Designing a Helical Minibinder for a DUF4258 Domain-Containing Protein

A surface that mixes aromatic rings with charged side chains poses a double problem. A binder has to cover the rings with nonpolar groups while leaving the charges either paired or in water. Such a surface is found on our target, a DUF4258 domain-containing protein from the Patescibacteria group. All the structures and binding outcomes described here come from computation, not experiment.

Target sequence: MAKFIQSANLFEVRSVLGKNIRTTKRYWEFIVKFKHAELENKLPEVLKTIQKAQFVYQDTEHKEIFLYYYKINKHWICAVCRHLSQDGFLVTAYLTAKSKRRGIKVWPKKK

Starting binder sequence: EEEDFLERLFEFLKKQGVSVSTIRRILRKLRRAAKNLSAEERQVFEEIRAVLWDALYEKKEEQ

Computed backbone of the complex, before any changes:
Amino acid sequence: MAKFIQSANLFEVRSVLGKNIRTTKRYWEFIVKFKHAELENKLPEVLKTIQKAQFVYQDTEHKEIFLYYYKINKHWICAVCRHLSQDGFLVTAYLTAKSKRRGIKVWPKKK
Amino acid sequence: EEEDFLERLFEFLKKQGVSVSTIRRILRKLRRAAKNLSAEERQVFEEIRAVLWDALYEKKEEQ
């Protein structure tokens, strides 16, 4: 059934953790049009956040959720990604004044 | 048309005040259902699950 309504990937990039993170054009438009209009022309910055995150945290309550952080100017971009068995999917992204420390830091590696 | 259903799903979850526990229960049921989906069906399900995860995470962010 889904063949005719399946969205092609808008992007697929390899994260600092080695996970291929993707989303579709339909889902990205949902994020920008409906949730976070401030990201309208910031897809490159979101991709950079995933690819070159300064910090990544794994949520303790939902272990498949990873929060990727990158600081641009005076703001942080957070890309919330869900890691699947072979790839990952962008859940949401937003600008924030502070990097929120939620969960266990998994990047940069210390151990 | 399919573009509208993601917005409608998100609005429904917010307008109905769906609790975190209810969203988690739905996600568990969808995970089980996704085990038997074709690759094409999984793409649509991942978009739906992403909306549910987004709604769940937004509630946690308000804390």
């Amino acid at each position: 059934m889904a063949k005719f309504i399946q969205s092609a990937n808008l992007f697929e990039v390899r994260s600092v953790l080695g996970k291929n993170i993707r989303t579709t054009k339909r889902y990205w438009e949902f994020i920008v049009k409906f949730k976070h209009a401030e990201l309208e022309n910031k897809l490159p910055e979101v991709l950079k956040t995933i690819q070159k995150a300064q910090f990544v945290y794994q949520d303790t309550e939902h272990k498949e959720i990873f929060l990727y952080y990158y600081k641009i100017n005076k703001h942080w971009i957070c890309a919330v990604c869900r890691h699947l068995s072979q790839d990952g999917f962008l859940v949401t992204a937003y600008l924030t004044a502070k990097s929120k420390r939620r969960g266990i830091k998994v990047w940069p590696k210390k151990k | 048309e399919e573009e509208d259903f993601l917005e409608r799903l998100f609005e429904f979850l917010k307008k109905q005040g769906v609790s975190v526990s209810t969203i988690r229960r739905i996600l568990r049921k969808l995970r089980r259902a996704a085990k038997n989906l074709s690759a094409e069906e999984r793409q649509v399900f991942e978009e739906i699950r992403a909306v549910l995860w987004d709604a769940l995470y937004e509630k946690k962010e308000e804390q």

The starting binder has three helices. Helix 1 lies against the target's helical patch of Tyr27, Phe30 and Phe34, helix 2 reaches a loop around the target's His62, and helix 3 runs across strands and loops. Each round makes one swap in the best design so far, called the reference, and is compared with it.

Round 1 makes the swap A39R in helix 3, and the calculation is indifferent. Neither alanine nor arginine keeps a steady contact with the target, so the added charge presumably stays in water. The starting design remains the reference.

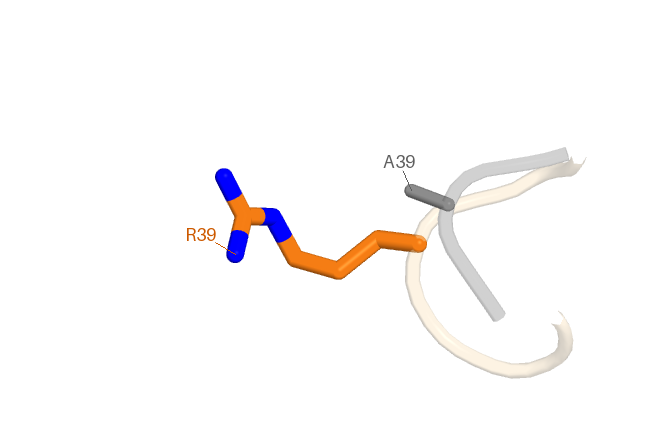
A39R, with the old side chain gray and the new one orange; target residues are blue in the close-ups, but none is near enough to appear here. Only one of the repeated predictions is pictured each time, with dashes for its possible hydrogen bonds; the description keeps to bonds found in a majority of the models.

Round 2 tries E11W in helix 1, which is expected neither to help nor to hurt. The binder's Glu11 rests against the target's Phe34, and tryptophan does the same. The large ring finds no additional partner, and glutamate stays.

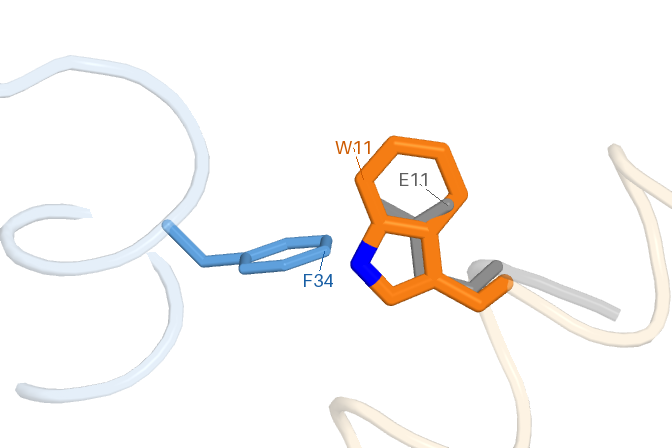
E11W beside the target's Phe34.

In round 3, L6A is disfavored by the calculation. Leu6, in helix 1, nestles against the target's Arg26, Tyr27 and Phe30. With alanine, the binder cannot be placed reliably. A methyl group is probably too small to cover this largely aromatic patch, so leucine is kept.

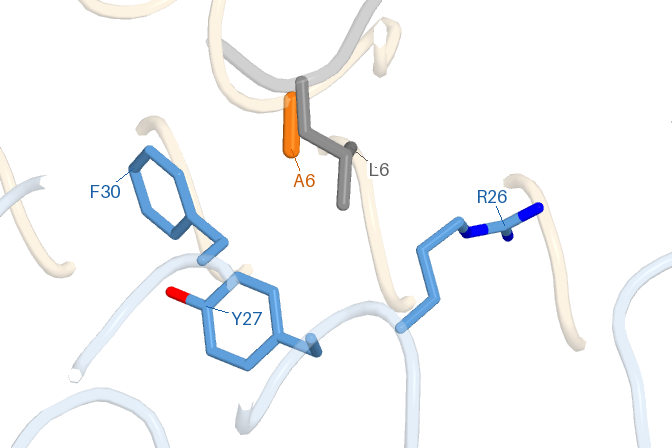
L6A with the target's Arg26, Tyr27 and Phe30.

Round 4 brings R24N, in helix 2, and the prediction is about unchanged. The binder's Arg24 forms a salt bridge with the target's Glu61 and both touches and hydrogen bonds to its His62. Asparagine only grazes His62, while the binder's Tyr57 gains contact with the target's Asp59. The arginine's bonds appear dispensable, perhaps because water competes for them, but the reference does not change.

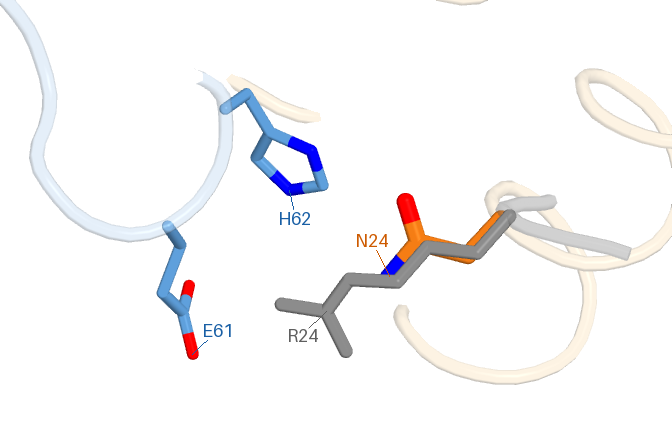
R24N near the target's Glu61 and His62.

The swap in round 5, A50T, is expected to hurt. Ala50 sits midway along helix 3, against the target's Tyr27 and Phe89, with a backbone hydrogen bond to Tyr27. The threonine version has no dependable docking arrangement. Where the backbone comes this close, a branched side chain may not fit, and alanine stays.

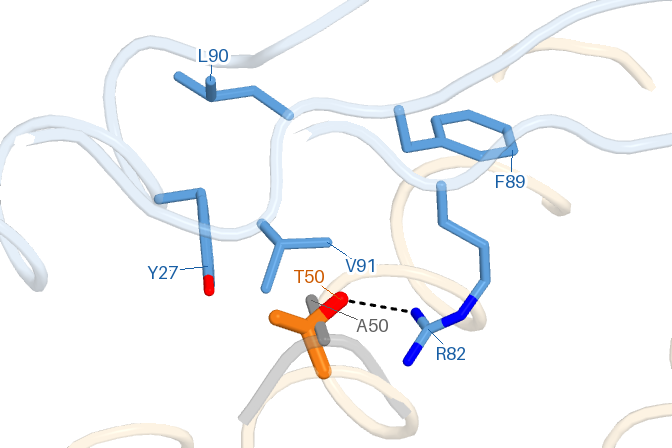
A50T among the target's Tyr27, Arg82, Phe89, Leu90 and Val91.

Round 6 tests Q43N in helix 3, and the calculation favors it. Glutamine hydrogen bonds to the target's Asn9 and Arg22 and leans on its Thr24. Asparagine keeps all of this and adds a hydrogen bond to the backbone of the target's Ser7. The same amide on a shorter stem seems to fit this polar cluster better, with less flexibility to lose on binding. The Asn43 design becomes the reference.

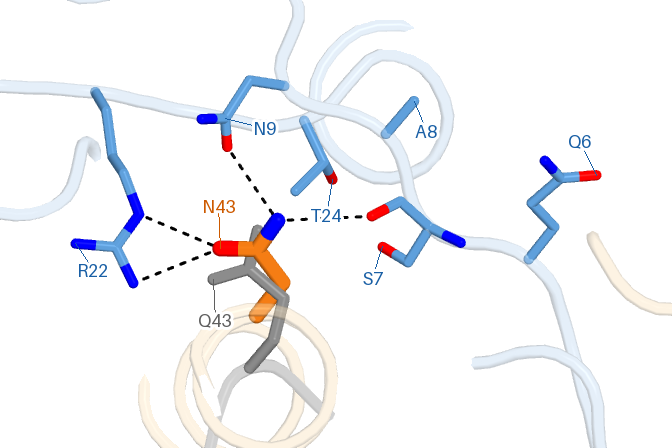
Q43N with the target's Gln6, Ser7, Ala8, Asn9, Arg22 and Thr24.

With A50L in round 7, the result is a design the calculation disfavors. Leucine touches the target's Tyr27 and Phe89 and also reaches Val91, but the backbone hydrogen bond is gone and the binder shifts. Its Glu7 trades the target's Phe30 for Lys33, its Phe10 leaves Lys35, and its Trp53 leaves His62. Its Arg31 also ends up near the target's Arg82, a like charge. Taken with threonine, this suggests that extra bulk at position 50 levers the helix out of place. Ala50 is retained.

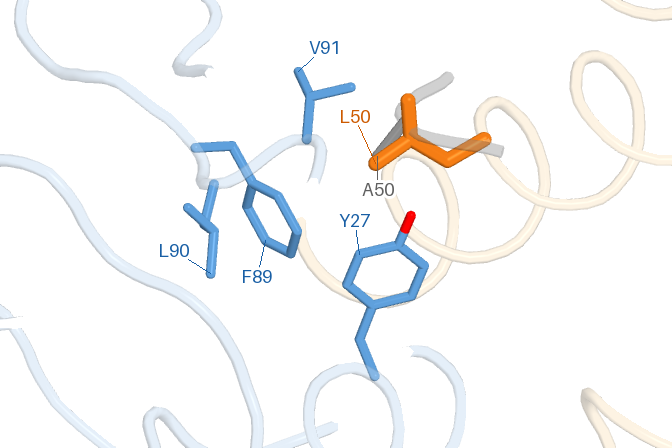
A50L against the target's Tyr27, Phe89, Leu90 and Val91.

Round 8 introduces L56N, which is expected to hurt badly. Leu56, in helix 3, lies against the target's His62, and with asparagine no trustworthy complex emerges. Losing nonpolar cover for the histidine ring may be responsible, as may asparagine's weaker preference for helices. The swap is dropped.

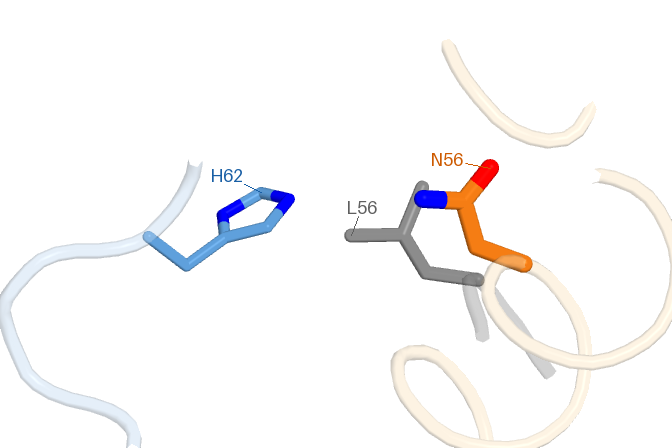
L56N next to the target's His62.

In round 9 the swap is R24P, and it is disfavored. In the current reference, Arg24 touches and hydrogen bonds to the target's His62, which proline hardly reaches. The binder's Val44 gains the target's Ile5, while its Glu7 loses Phe30. Asparagine gave up the same hydrogen bond at no evident cost, so the likelier cause is proline's disruption of helix 2. Arginine stays.

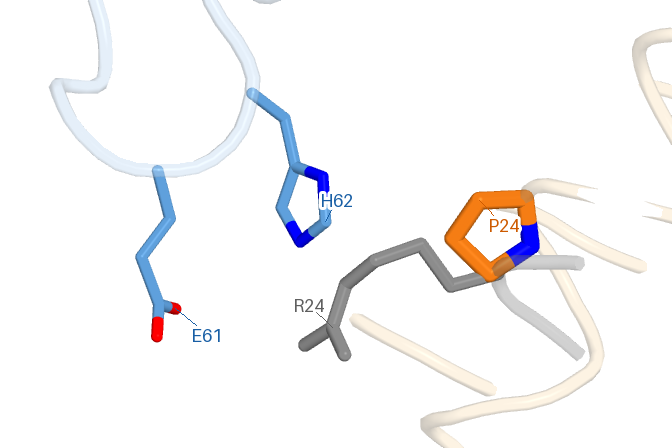
R24P near the target's Glu61 and His62.

Round 10 makes N43Y, strongly disfavored by the calculation. Asn43 bonds to the target's Ser7, Asn9 and Arg22, whereas tyrosine leaves the binder's position uncertain. A bulky ring probably cannot enter a site that accepts either amide, nor reproduce their hydrogen bonds. Asn43 remains.

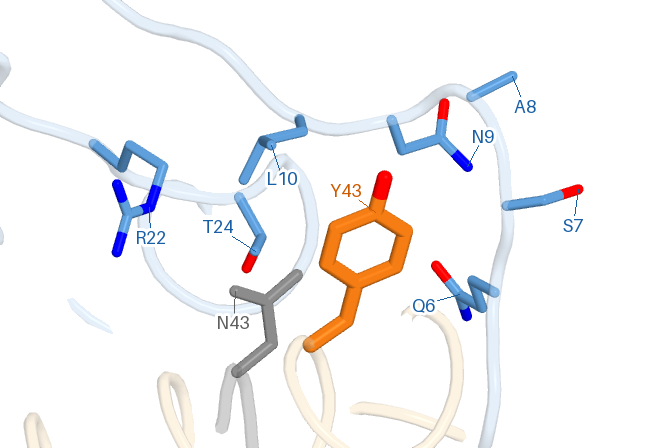
N43Y with the target's Gln6, Ser7, Ala8, Asn9, Leu10, Arg22 and Thr24.

For round 11 the swap is L6K, and it is expected to hurt a great deal. Leucine's fit against the target's Arg26, Tyr27 and Phe30 gives way to a complex that cannot be modelled with confidence. Lysine would put a positive charge on a mostly nonpolar patch, beside an arginine. Together with alanine, it suggests that this position needs both bulk and hydrophobicity. Leu6 stays.

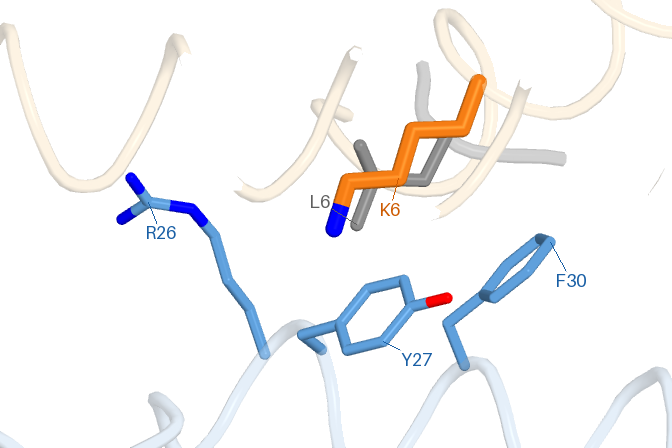
L6K with the target's Arg26, Tyr27 and Phe30.

Round 12 tries K60R, near the end of helix 3, and this is expected to help. In the reference, Lys60 pairs with the target's Glu61 but lies near its positively charged Arg102. Arginine pairs with the target's Asp59 instead and is still near Arg102, which now forms a salt bridge with the binder's Glu61. The benefit may come from this rearrangement of neighboring charges. The Arg60 design is the new reference.

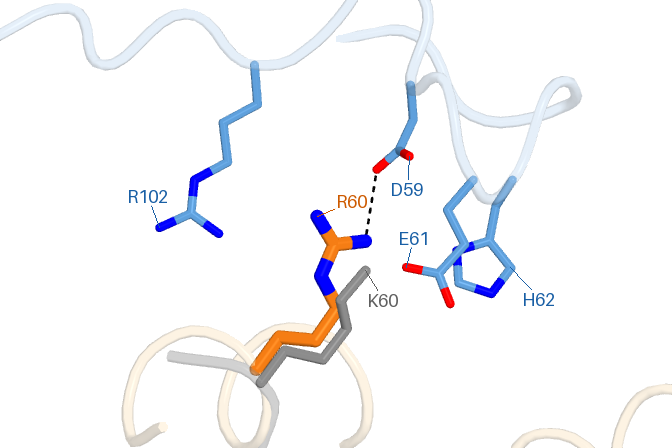
K60R among the target's Asp59, Glu61, His62 and Arg102.

Y57Q, in round 13, is disfavored by the calculation. Tyr57 of helix 3 hydrogen bonds to the target's Asp59 and lies against both Asp59 and Ile65. Glutamine merely brushes the target's His62 and Arg102. Some contacts appear elsewhere, but the binder loses the Arg24 hydrogen bond to His62, the Glu46 salt bridge to Arg82 and the Ala50 backbone bond to Tyr27. The ring seems to help seat the whole helix, and tyrosine is kept.

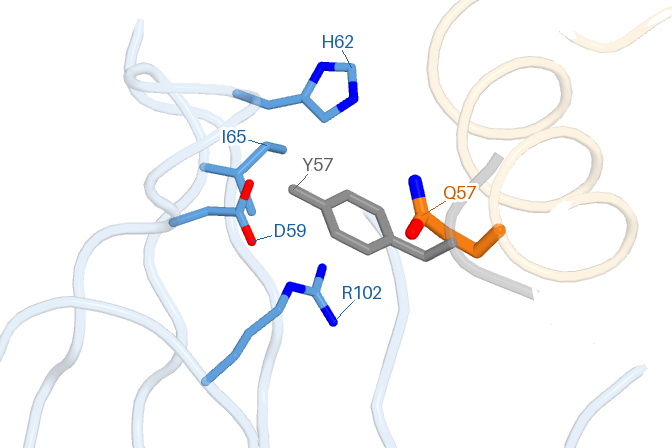
Y57Q with the target's Asp59, His62, Ile65 and Arg102.

Round 14 tests E11I, and the calculation disfavors it. Isoleucine touches the target's Phe34 just as glutamate does, so the contacts do not explain the result. Since tryptophan was tolerated, hydrophobicity alone is an unlikely cause, though branching next to the backbone might suit this helix poorly. Glu11 stays.

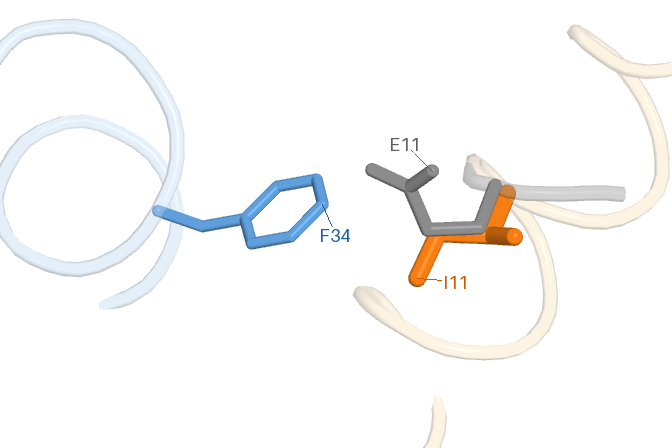
E11I beside the target's Phe34.

In round 15, E46P is expected to hurt severely. Glu46, in helix 3, forms a salt bridge with the target's Arg82 and rests on its Phe89. The proline design finds no reliable placement. Proline removes the charge and also lacks the backbone NH that a helix needs, and this swap cannot separate the two effects. It is discarded.

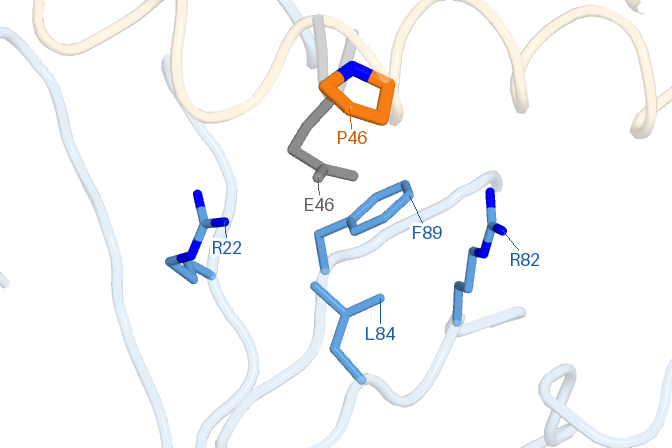
E46P with the target's Arg22, Arg82, Leu84 and Phe89.

Round 16 makes R60L, which is favored by the calculation. Arginine has a salt bridge to the target's Asp59 but sits near the like charge of Arg102. Leucine has neither interaction and only skims the target's His62 and Arg102. Meanwhile the binder's Tyr57 gains contact and a hydrogen bond with His62, and its Arg49 settles against the target's Arg82. As with K60R, the gain may lie in what the neighbors can do, here perhaps aided by removing a repulsion. The Leu60 design becomes the reference.

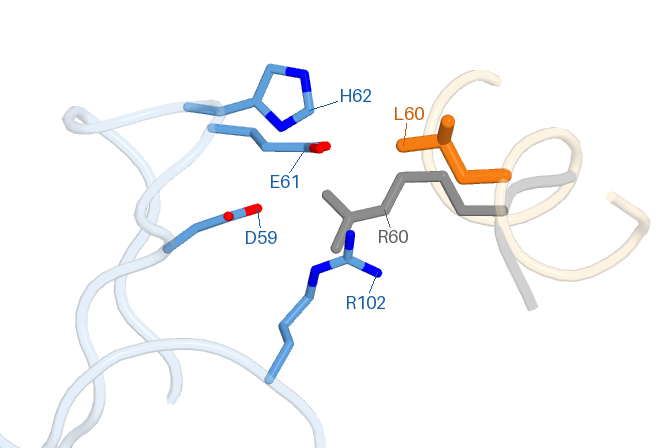
R60L among the target's Asp59, Glu61, His62 and Arg102.

The swap in round 17 is R31K, in helix 2, and it makes no real difference to the prediction. Arg31 forms a salt bridge with the target's Glu64, while lysine holds no lasting contact. This ion pair apparently contributes little, and the reference keeps arginine.

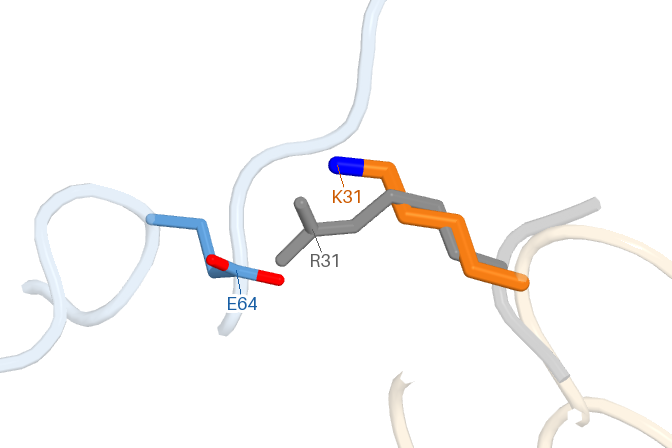
R31K near the target's Glu64.

Round 18 brings E58P, and the calculation strongly disfavors it. Glu58, in helix 3, pairs with the target's Lys35, and proline makes no steady contact. Although the binder's Asn43 gains contact with the target's Ser7, the binder also loses the salt bridges from its Arg24 to Glu61, its Arg31 to Glu64 and its Glu46 to Arg82. Such widespread losses suggest a distorted helix as well as a missing charge. Glu58 stays.

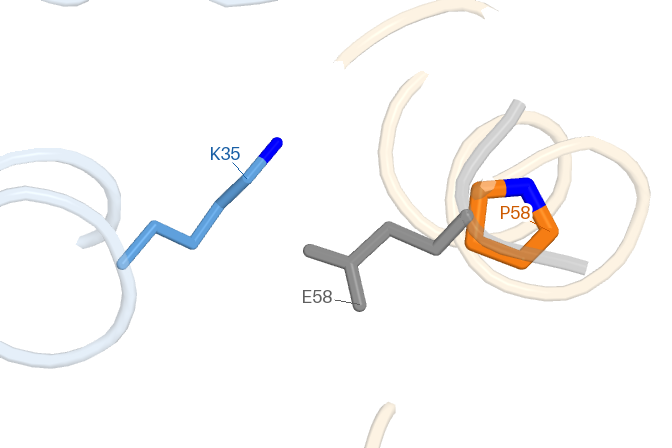
E58P near the target's Lys35.

In round 19, E61A is neither favored nor disfavored. The binder's Glu61, at the tip of helix 3, now lies along the target's Arg101 and forms a salt bridge with it. Alanine scarcely meets Arg101, but the backbone of the binder's Tyr57 picks up a hydrogen bond to it, which may compensate. The swap is not carried forward.

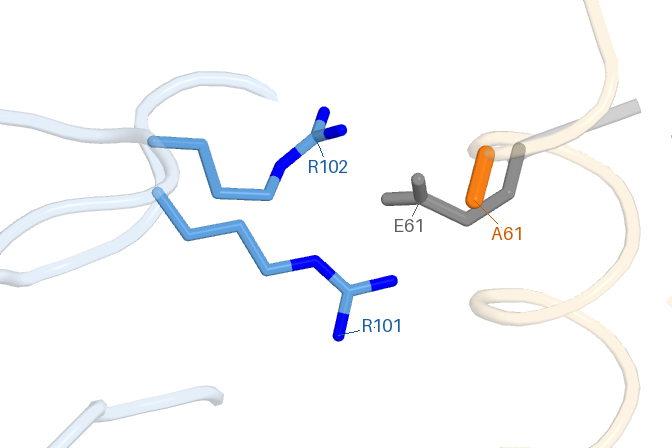
E61A with the target's Arg101 and Arg102.

The best design overall is therefore the reference from round 16. It carries Q43N and K60L, the latter reached through arginine. The calculation favors it over the start by a wide margin and models its interface with confidence.

Final binder sequence: EEEDFLERLFEFLKKQGVSVSTIRRILRKLRRAAKNLSAEERNVFEEIRAVLWDALYEKLEEQ

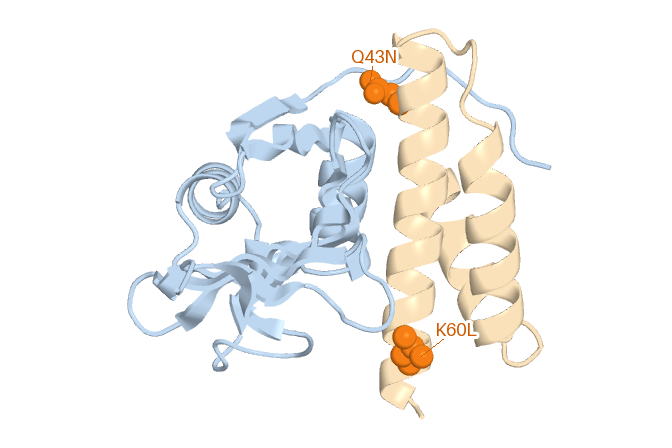
The final complex, with the target pale blue, the binder pale orange and the side chains that differ from the start as orange spheres.

What does this target want from a binder? The predictions favor a sizable hydrophobic side chain at binder position 6, against the target's Tyr27 and Phe30, and leucine at 56, against its His62. They favor a tiny alanine at 50, where the helix approaches the target's Tyr27 and Phe89, and a short amide at 43 for its Ser7, Asn9 and Arg22. Tyrosine at 57 offers both a ring and a hydroxyl to the target's Asp59 loop, and at 60 uncharged leucine is preferred to a positive charge near the target's Arg102.

Glutamates at binder positions 46 and 58 meet the target's Arg82 and Lys35, although only proline was tried in their place. The binder's Phe10, Glu47, Trp53 and Asp54 also contribute to the modelled interface but were never varied. The salt bridges from binder positions 24, 31 and 61 each look expendable, and arginine at 39 or tryptophan at 11 adds nothing. The predictions argue against proline within the helices, bulk at 43 or 50, a small or charged residue at 6, isoleucine at 11, and amides at 56 or 57.